# Nanobody designs against the ribonuclease P protein component

The target was the ribonuclease P protein component from Halorhodospira halochloris.

Target sequence: MIARTPGKQGFPREARLLRRASYDQLLRNPEYVARVGGLRALVRENHRGHPRLGIMAPKRHLRRAVDRSRVKRLLRESFRTSVPADLGVDVVVGVTRDINSQSNKAVFRQLRQIWQRIQDRSCRSS

Starting nanobody, numbered sequentially along the chain: QVQLQESGGGLVQAGGSLRLSCTASGRTFDLLAMGWFRQAPGKDREFVAAIDFFLGGTDNAGSVKGRFTISRDNAKNTVYLQMNSLKPEDTAVYYCAAPRGVHLRSVSDADYWGQGTQVTVSS

Backbone model:
Amino acid sequence: MIARTPGKQGFPREARLLRRASYDQLLRNPEYVARVGGLRALVRENHRGHPRLGIMAPKRHLRRAVDRSRVKRLLRESFRTSVPADLGVDVVVGVTRDINSQSNKAVFRQLRQIWQRIQDRSCRSS
Amino acid sequence: QVQLQESGGGLVQAGGSLRLSCTASGRTFDLLAMGWFRQAPGKDREFVAAIDFFLGGTDNAGSVKGRFTISRDNAKNTVYLQMNSLKPEDTAVYYCAAPRGVHLRSVSDADYWGQGTQVTVSS
Repeated sequence: MIARTPGKQGFPREARLLRRASYDQLLRNPEYVARVGGLRALVRENHRGHPRLGIMAPKRHLRRAVDRSRVKRLLRESFRTSVPADLGVDVVVGVTRDINSQSNKAVFRQLRQIWQRIQDRSCRSS
Repeated sequence: QVQLQESGGGLVQAGGSLRLSCTASGRTFDLLAMGWFRQAPGKDREFVAAIDFFLGGTDNAGSVKGRFTISRDNAKNTVYLQMNSLKPEDTAVYYCAAPRGVHLRSVSDADYWGQGTQVTVSS
């Protein structure tokens, strides 16, 4: 049970987009781009039968470590709770401008919109 | 489909400055990067500078670092190349380019090209 996907495991390794080559492929040739506010998601199908998330929160837009940690936590929590565990997509979410003035609820709302757009675009029997 | 249109080229004396503009039209929401390449007479087209719309970073070729600055005006879908301390070696046709993704460093990365604008630096 704890090896797969209980929400209590936090952000499991298989749900992380860890390899540099996988990042590079997604950044070079995204199949779909979703935008809401200062968040942008680049998406490709992965054929693994489960979603993977990469996060890019550059210091230029989120200067303090606490700001980056907050945004990364919100992203991981939203991904874990809102993206279907069997959706075979790789996603990189980038923070494209300073979003520190936005409440946690506003950021979660924007993320739910992003996940819904990804699901709508990628919803196919697999 | 993205169309790129350069402007701002011309003749300038060495040590001078020039600003190139590139305006994108068409499906510009899908643009994740734009940049500049140049081709001097008798040479291959080479990378000059790029700006990343995804994370906001910039990248410059070593030969122009500190002299050229790439920037973006989001309201106008326009990217600028500010060229300072120009040298005769900077004489070239300058091309605006854009990839389908975020990576723009070599000619093969570019999926869209402008027609080019001539920059001539006289001594």

Every structure and binding effect described here was computed, not measured.

## The CDR2 and CDR3 contacts

Against the target, the design with L55I and H103F was predicted to perform better than the starting nanobody. In CDR2, L55 had rested on target M56 and P58, with a backbone hydrogen bond to H61. The branched I55 kept these contacts, reached target G94 and added a backbone bond to R60, while binder F54 gained contact with target M56. In CDR3, H103 had only grazed target L27 and R28, whereas F103 lay against R28. Closer packing at either site could explain the gain. This design became the incumbent.

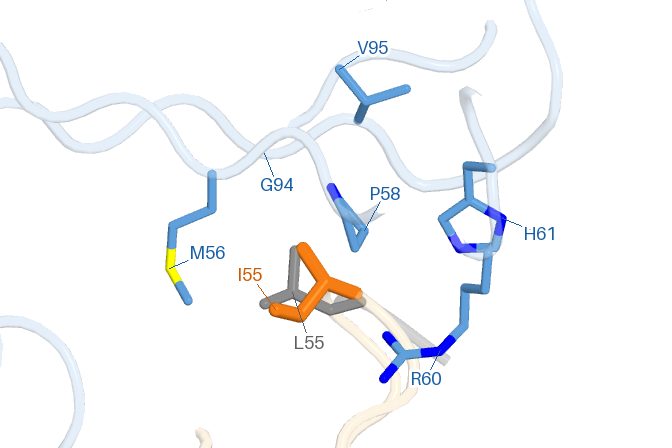
L55I near target M56, P58, R60, H61 and G94, with the old side chain in gray, the new one in orange and target residues in blue. In every panel, a dashed line is a polar contact in that particular model; some don't hold up in repeat predictions, and the text doesn't count them.

The design carrying G56R and G101R fell far short of the incumbent in predicted binding. Binder G56 had brushed target R60, and G101 had sat lightly against target L27, R28 and P30. The variant could not be placed reliably on the target. Both mutations put long, positive side chains near target arginines, so crowding and repulsion were plausible causes.

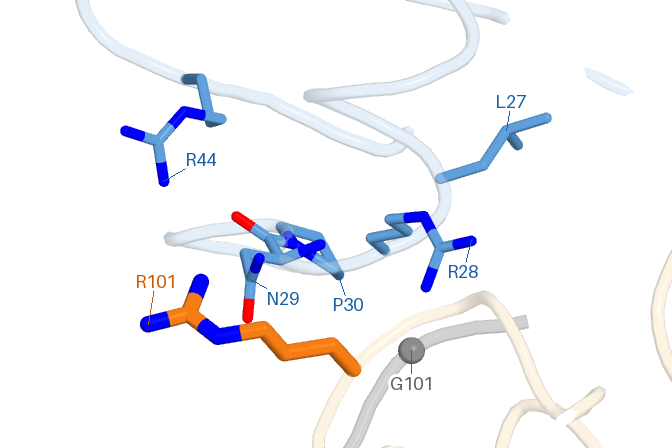
G101R overlaid on the incumbent's pose, near target L27, R28 and P30.

With L32D and G57D, predicted affinity dropped steeply. Binder L32, in CDR1, had packed against target L42, while G57 had scarcely met target R60. No dependable binding mode emerged. A carboxylate is a poor substitute for leucine against a nonpolar neighbor, and losing glycine may have strained CDR2, but the two effects could not be separated.

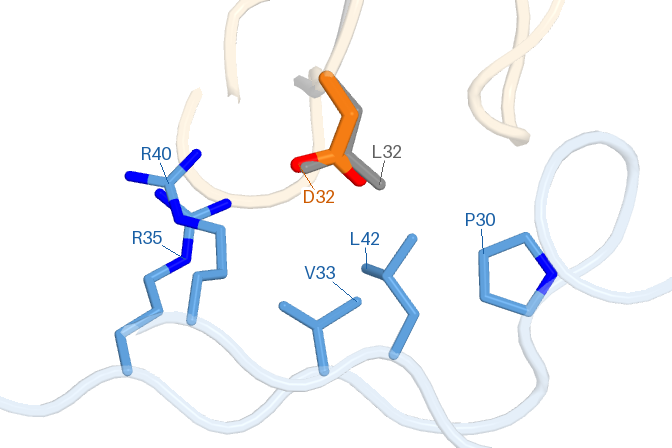
L32D overlaid on the incumbent's pose, near target V33, R35 and L42.

Together, I55E, G57Y, F103Q and D109Q presumably made the binder far inferior to the incumbent. The mutations replaced the nonpolar side chains lying against target M56, P58 and R28, removed the charge with which binder D109 had paired with R28, and added bulk near target R60. The modelled complex was too uncertain to show new contacts or single out a cause.

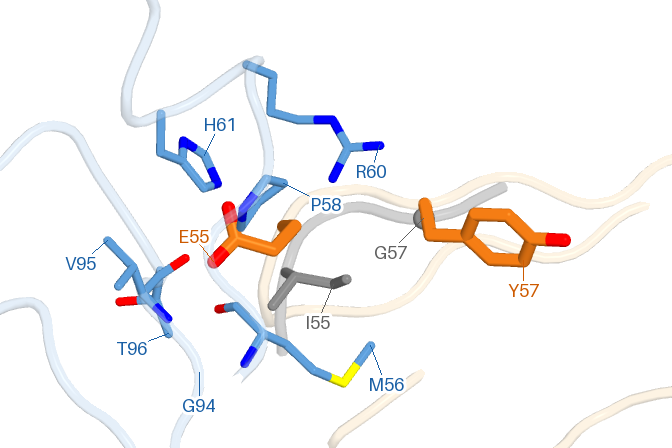
I55E and G57Y overlaid on the incumbent's pose, near target M56, P58, R60 and H61.

The variant with L32E, I55Q, G101Y and F103W, set against the incumbent, was a much weaker binder in the prediction. Polar side chains replaced the binder's contacts with target L42 and with M56, P58 and G94, and larger rings were introduced near target R28. Again the binding geometry was unresolved, possibly through lost hydrophobic packing or crowding in CDR3.

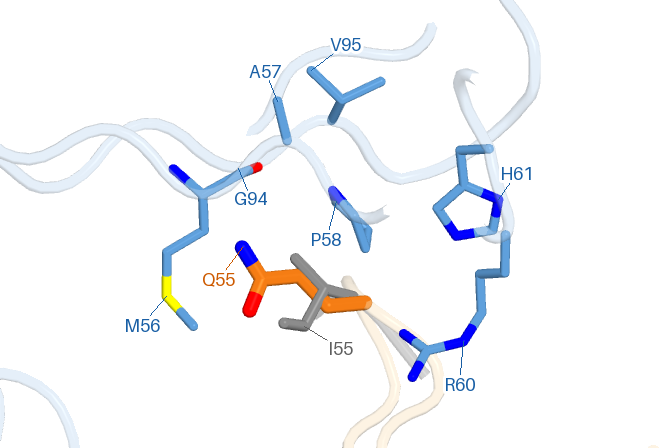
I55Q overlaid on the incumbent's pose, near target M56, P58, H61 and G94.

## Position 53 and the CDR1 edge

The computation placed F53D far above the incumbent. Binder F53 had contributed only a backbone hydrogen bond to target R40. D53 kept that bond, formed a salt bridge with R40, and bonded to target T96 through both backbone and side chain. A short acid apparently suited this polar, positive spot better than a ring with no steady packing partner.

CDR1 also shifted. Binder F29 and D30 settled against target V33, and the backbone bond to target R35 passed from F29 to L31. F53D was carried forward in the new incumbent.

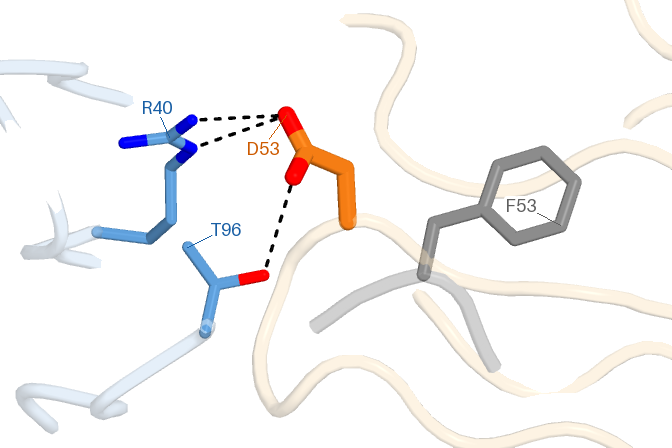
F53D beside target R40 and T96.

Against the target, the F29W variant was predicted to perform far worse than the incumbent. Binder F29 had packed on target Y32 and V33, but W29 left that surface and only skimmed R35. Binder D53 also lost its hydrogen bonds to target T96. The larger ring probably fitted poorly, with effects that spread to CDR2.

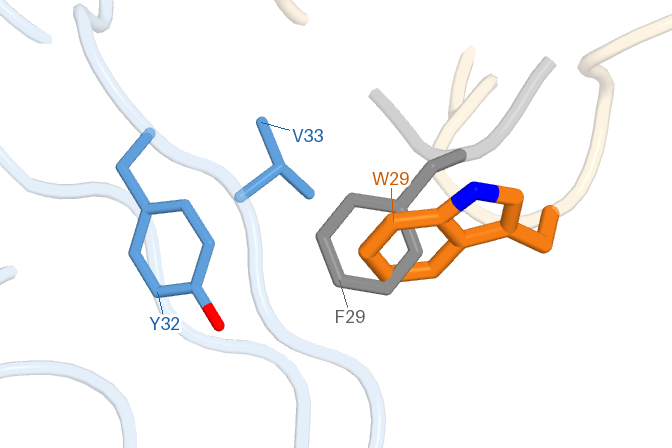
F29W beside target Y32 and V33.

The design carrying F29Y underperformed the incumbent in modelled binding. Y29 gave up the packing on target Y32 and V33 for a backbone bond to R35. Binder D53 gained a salt bridge with target R35 but lost its bonds to T96, and binder G56 lost a backbone bond to target R60. In this background, the exchange seemed to cost more than it returned.

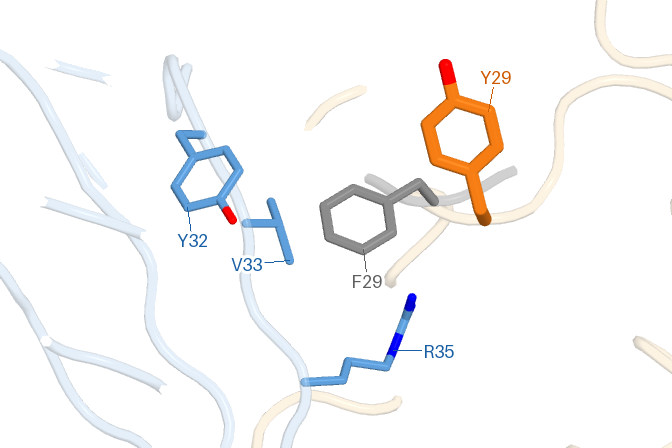
F29Y beside target Y32, V33 and R35.

When F29Y was combined with G57S, predicted affinity fell sharply below the incumbent's. Y29 again traded its packing for a backbone bond to target R35, and S57 formed a hydrogen bond to target R60, which glycine had hardly reached. Binder D30 lost contact with target V33, and D53 again let go of T96. The drop exceeded that of F29Y alone, suggesting that S57 was a liability here despite its new bond.

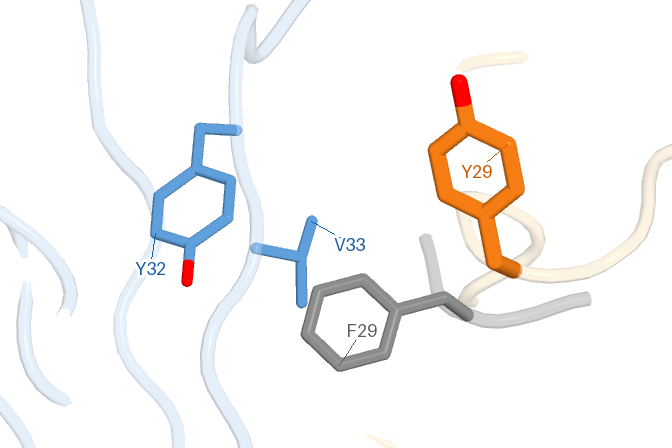
F29Y beside target Y32 and V33.

## The charged rim and the hydrophobic center

D109E presumably made the binder inferior to the incumbent. E109 kept the salt bridge that aspartate had made with target R28, and the differences appeared elsewhere. Binder F29 lost its packing on target V33 and gained a backbone bond to R35, while binder L32 moved from R35 to L42. D53 gained a salt bridge with R35 but lost its backbone bond to R40. The longer side chain may have nudged the whole binder, although the contacts gave no clear explanation.

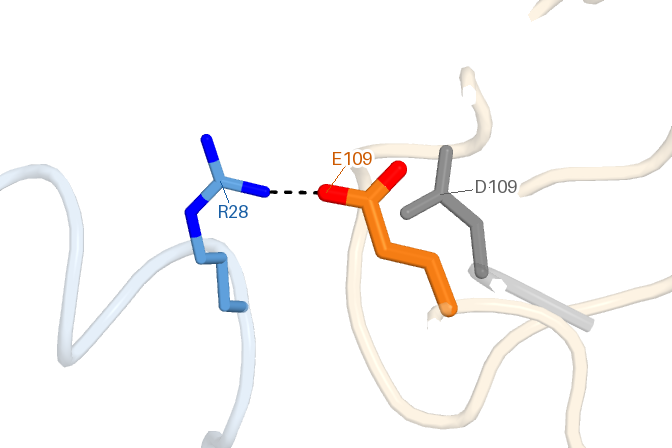
D109E beside target R28.

The variant with L32I, F54Y, I55T and G57D was a far weaker predicted binder than the incumbent. Binder F54 had been the center of the interface, nestled among target L27, R40, L42, M56 and V92 to G94. Tyrosine brought a hydroxyl to that largely nonpolar site, and threonine made position 55 smaller and more polar. The other mutations altered the contact with target V33 and R35 and replaced the glycine near R60. With no trustworthy pose, the loss could not be assigned to any one of them.

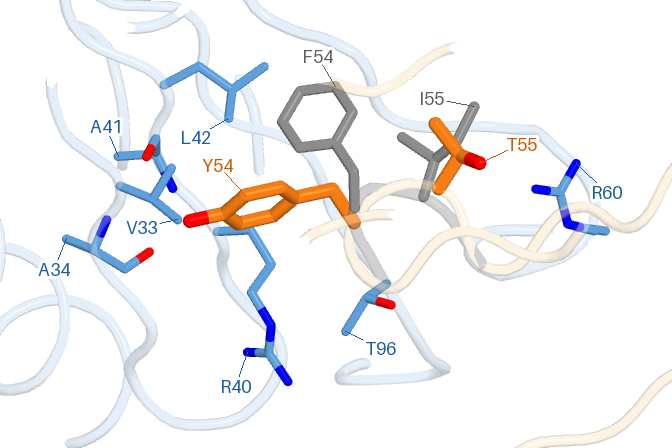
F54Y and I55T overlaid on the incumbent's pose, with target V33, R40, L42, R60 and T96.

The computation put the combination of F29V, L31T, L32F and I55F far below the incumbent. These mutations reshaped the CDR1 residues that had met target Y32, V33 and R35, and set a ring where isoleucine had fitted against target M56, P58 and G94. No convincing complex was found. The replacements were mostly nonpolar, which suggested that shape mattered as well as hydrophobicity.

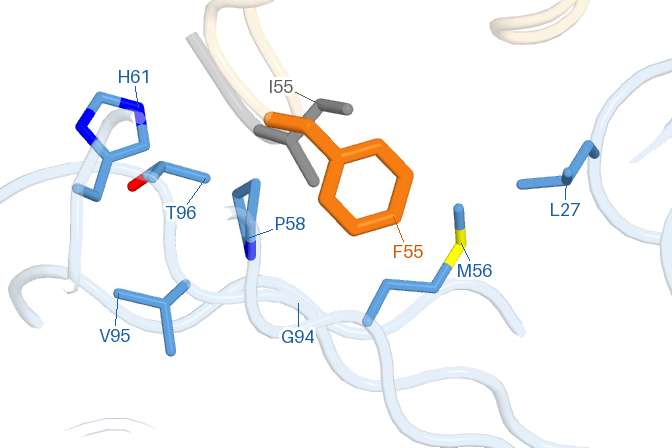
I55F near target M56, P58, H61 and G94.

## Small residues in the binding loops

Against the target, the design with F29Y and G56S was predicted to perform on par with the incumbent. Y29 exchanged its packing for a hydrogen bond to the backbone of target V33 and a backbone bond to R35. Binder G56 had bonded to target R60 and T96 through its backbone. S56 kept the R60 bond and used its hydroxyl to engage the backbone and side chain of T96.

Binder L32 moved from target R35 to L42, D30 left V33, and D53 gained a salt bridge with R35 while losing its backbone bond to T96. Since F29Y alone had been worse, S56 appeared to compensate, perhaps by securing T96. The incumbent was retained.

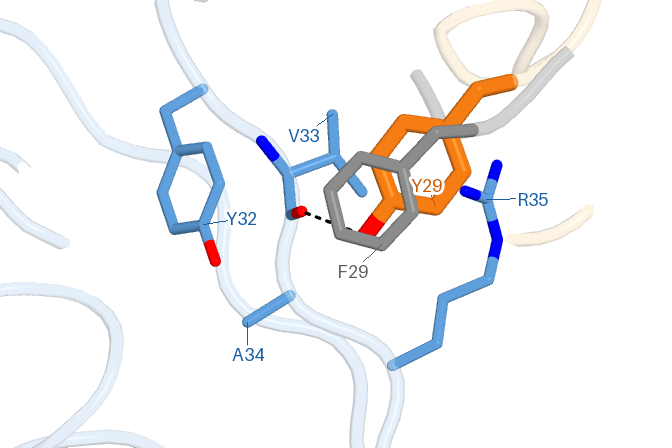
F29Y beside target Y32, V33 and R35.

The design carrying G101V lagged far behind the incumbent in predicted binding. Binder G101 had formed a backbone-to-backbone hydrogen bond with target R28, and the variant had no reliable pose. This close approach probably needed glycine's small size or flexibility, consistent with the losses in the designs that included arginine or tyrosine there.

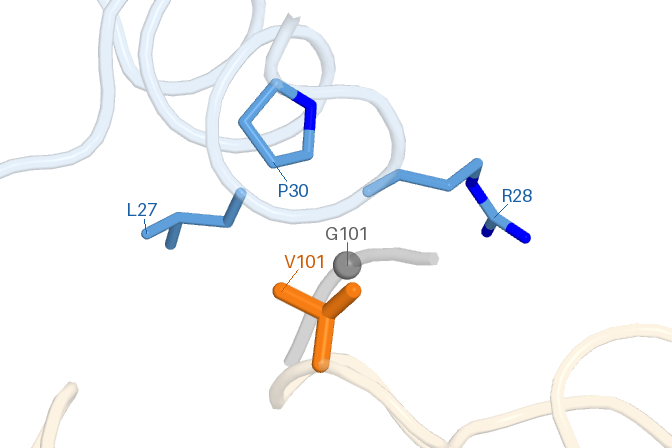
G101V near target L27, R28 and P30.

With F29Y, G56S, G57S and P99A, predicted affinity climbed above the incumbent's. Y29 again exchanged its packing for a backbone bond to target R35, and S56 bonded to T96 through its hydroxyl. S57, like the glycine before it, only brushed target R60, and neither proline nor alanine at binder position 99 made lasting contact. Binder L32 moved from target R35 onto P30 and L42, D30 left V33, and D53 gained a salt bridge with R35 while losing its backbone bond to R40.

Only G57S and P99A distinguished this design from the level-ranked F29Y and G56S pair. Replacing proline might have relaxed CDR3, but the contacts did not explain the gain. All four mutations were kept.

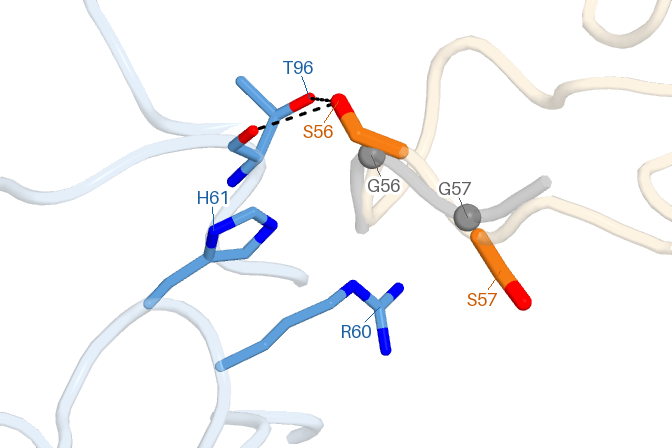
G56S and G57S near target R60, H61 and T96.

## What the target wants from a binder

That design was the best overall, with a confidently modelled interface and far better predicted binding than the start. It carried F29Y, F53D, L55I, G56S, G57S, P99A and H103F.

Final sequence: QVQLQESGGGLVQAGGSLRLSCTASGRTYDLLAMGWFRQAPGKDREFVAAIDDFISSTDNAGSVKGRFTISRDNAKNTVYLQMNSLKPEDTAVYYCAAARGVFLRSVSDADYWGQGTQVTVSS

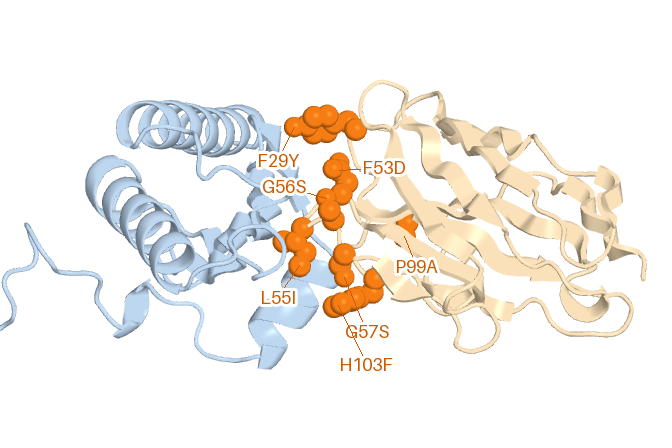
The final complex, with the target in pale blue, the binder in pale orange and side chains that differ from the start as orange spheres.

The predictions favored a hydrophobic CDR2 center, with binder F54 among target L27, L42, M56 and V92 to G94, and I55 against M56 and P58. Beside it they favored short polar residues. Binder D53, the clearest single gain, paired with target R35 and R40, and S56 bonded to T96.

On the flanks, they favored leucine at binder position 32 against target P30, V33 and L42, with CDR1 backbone bonds to R35. In CDR3, binder V102 and F103 covered target L27 and R28, glycine was preferred at 101, and aspartate beat glutamate at 109. Y29 and S57 appeared in an improved design only alongside S56 and P99A.

The single mutations to avoid were F29W, G101V and D109E, along with F29Y on its own. Polar residues at binder positions 32 and 55, and arginines near the target's own, were also disfavored, though tested only in combinations. Despite the target's many arginines, the predictions rewarded an added acid only at position 53, where it found partners without displacing hydrophobic packing.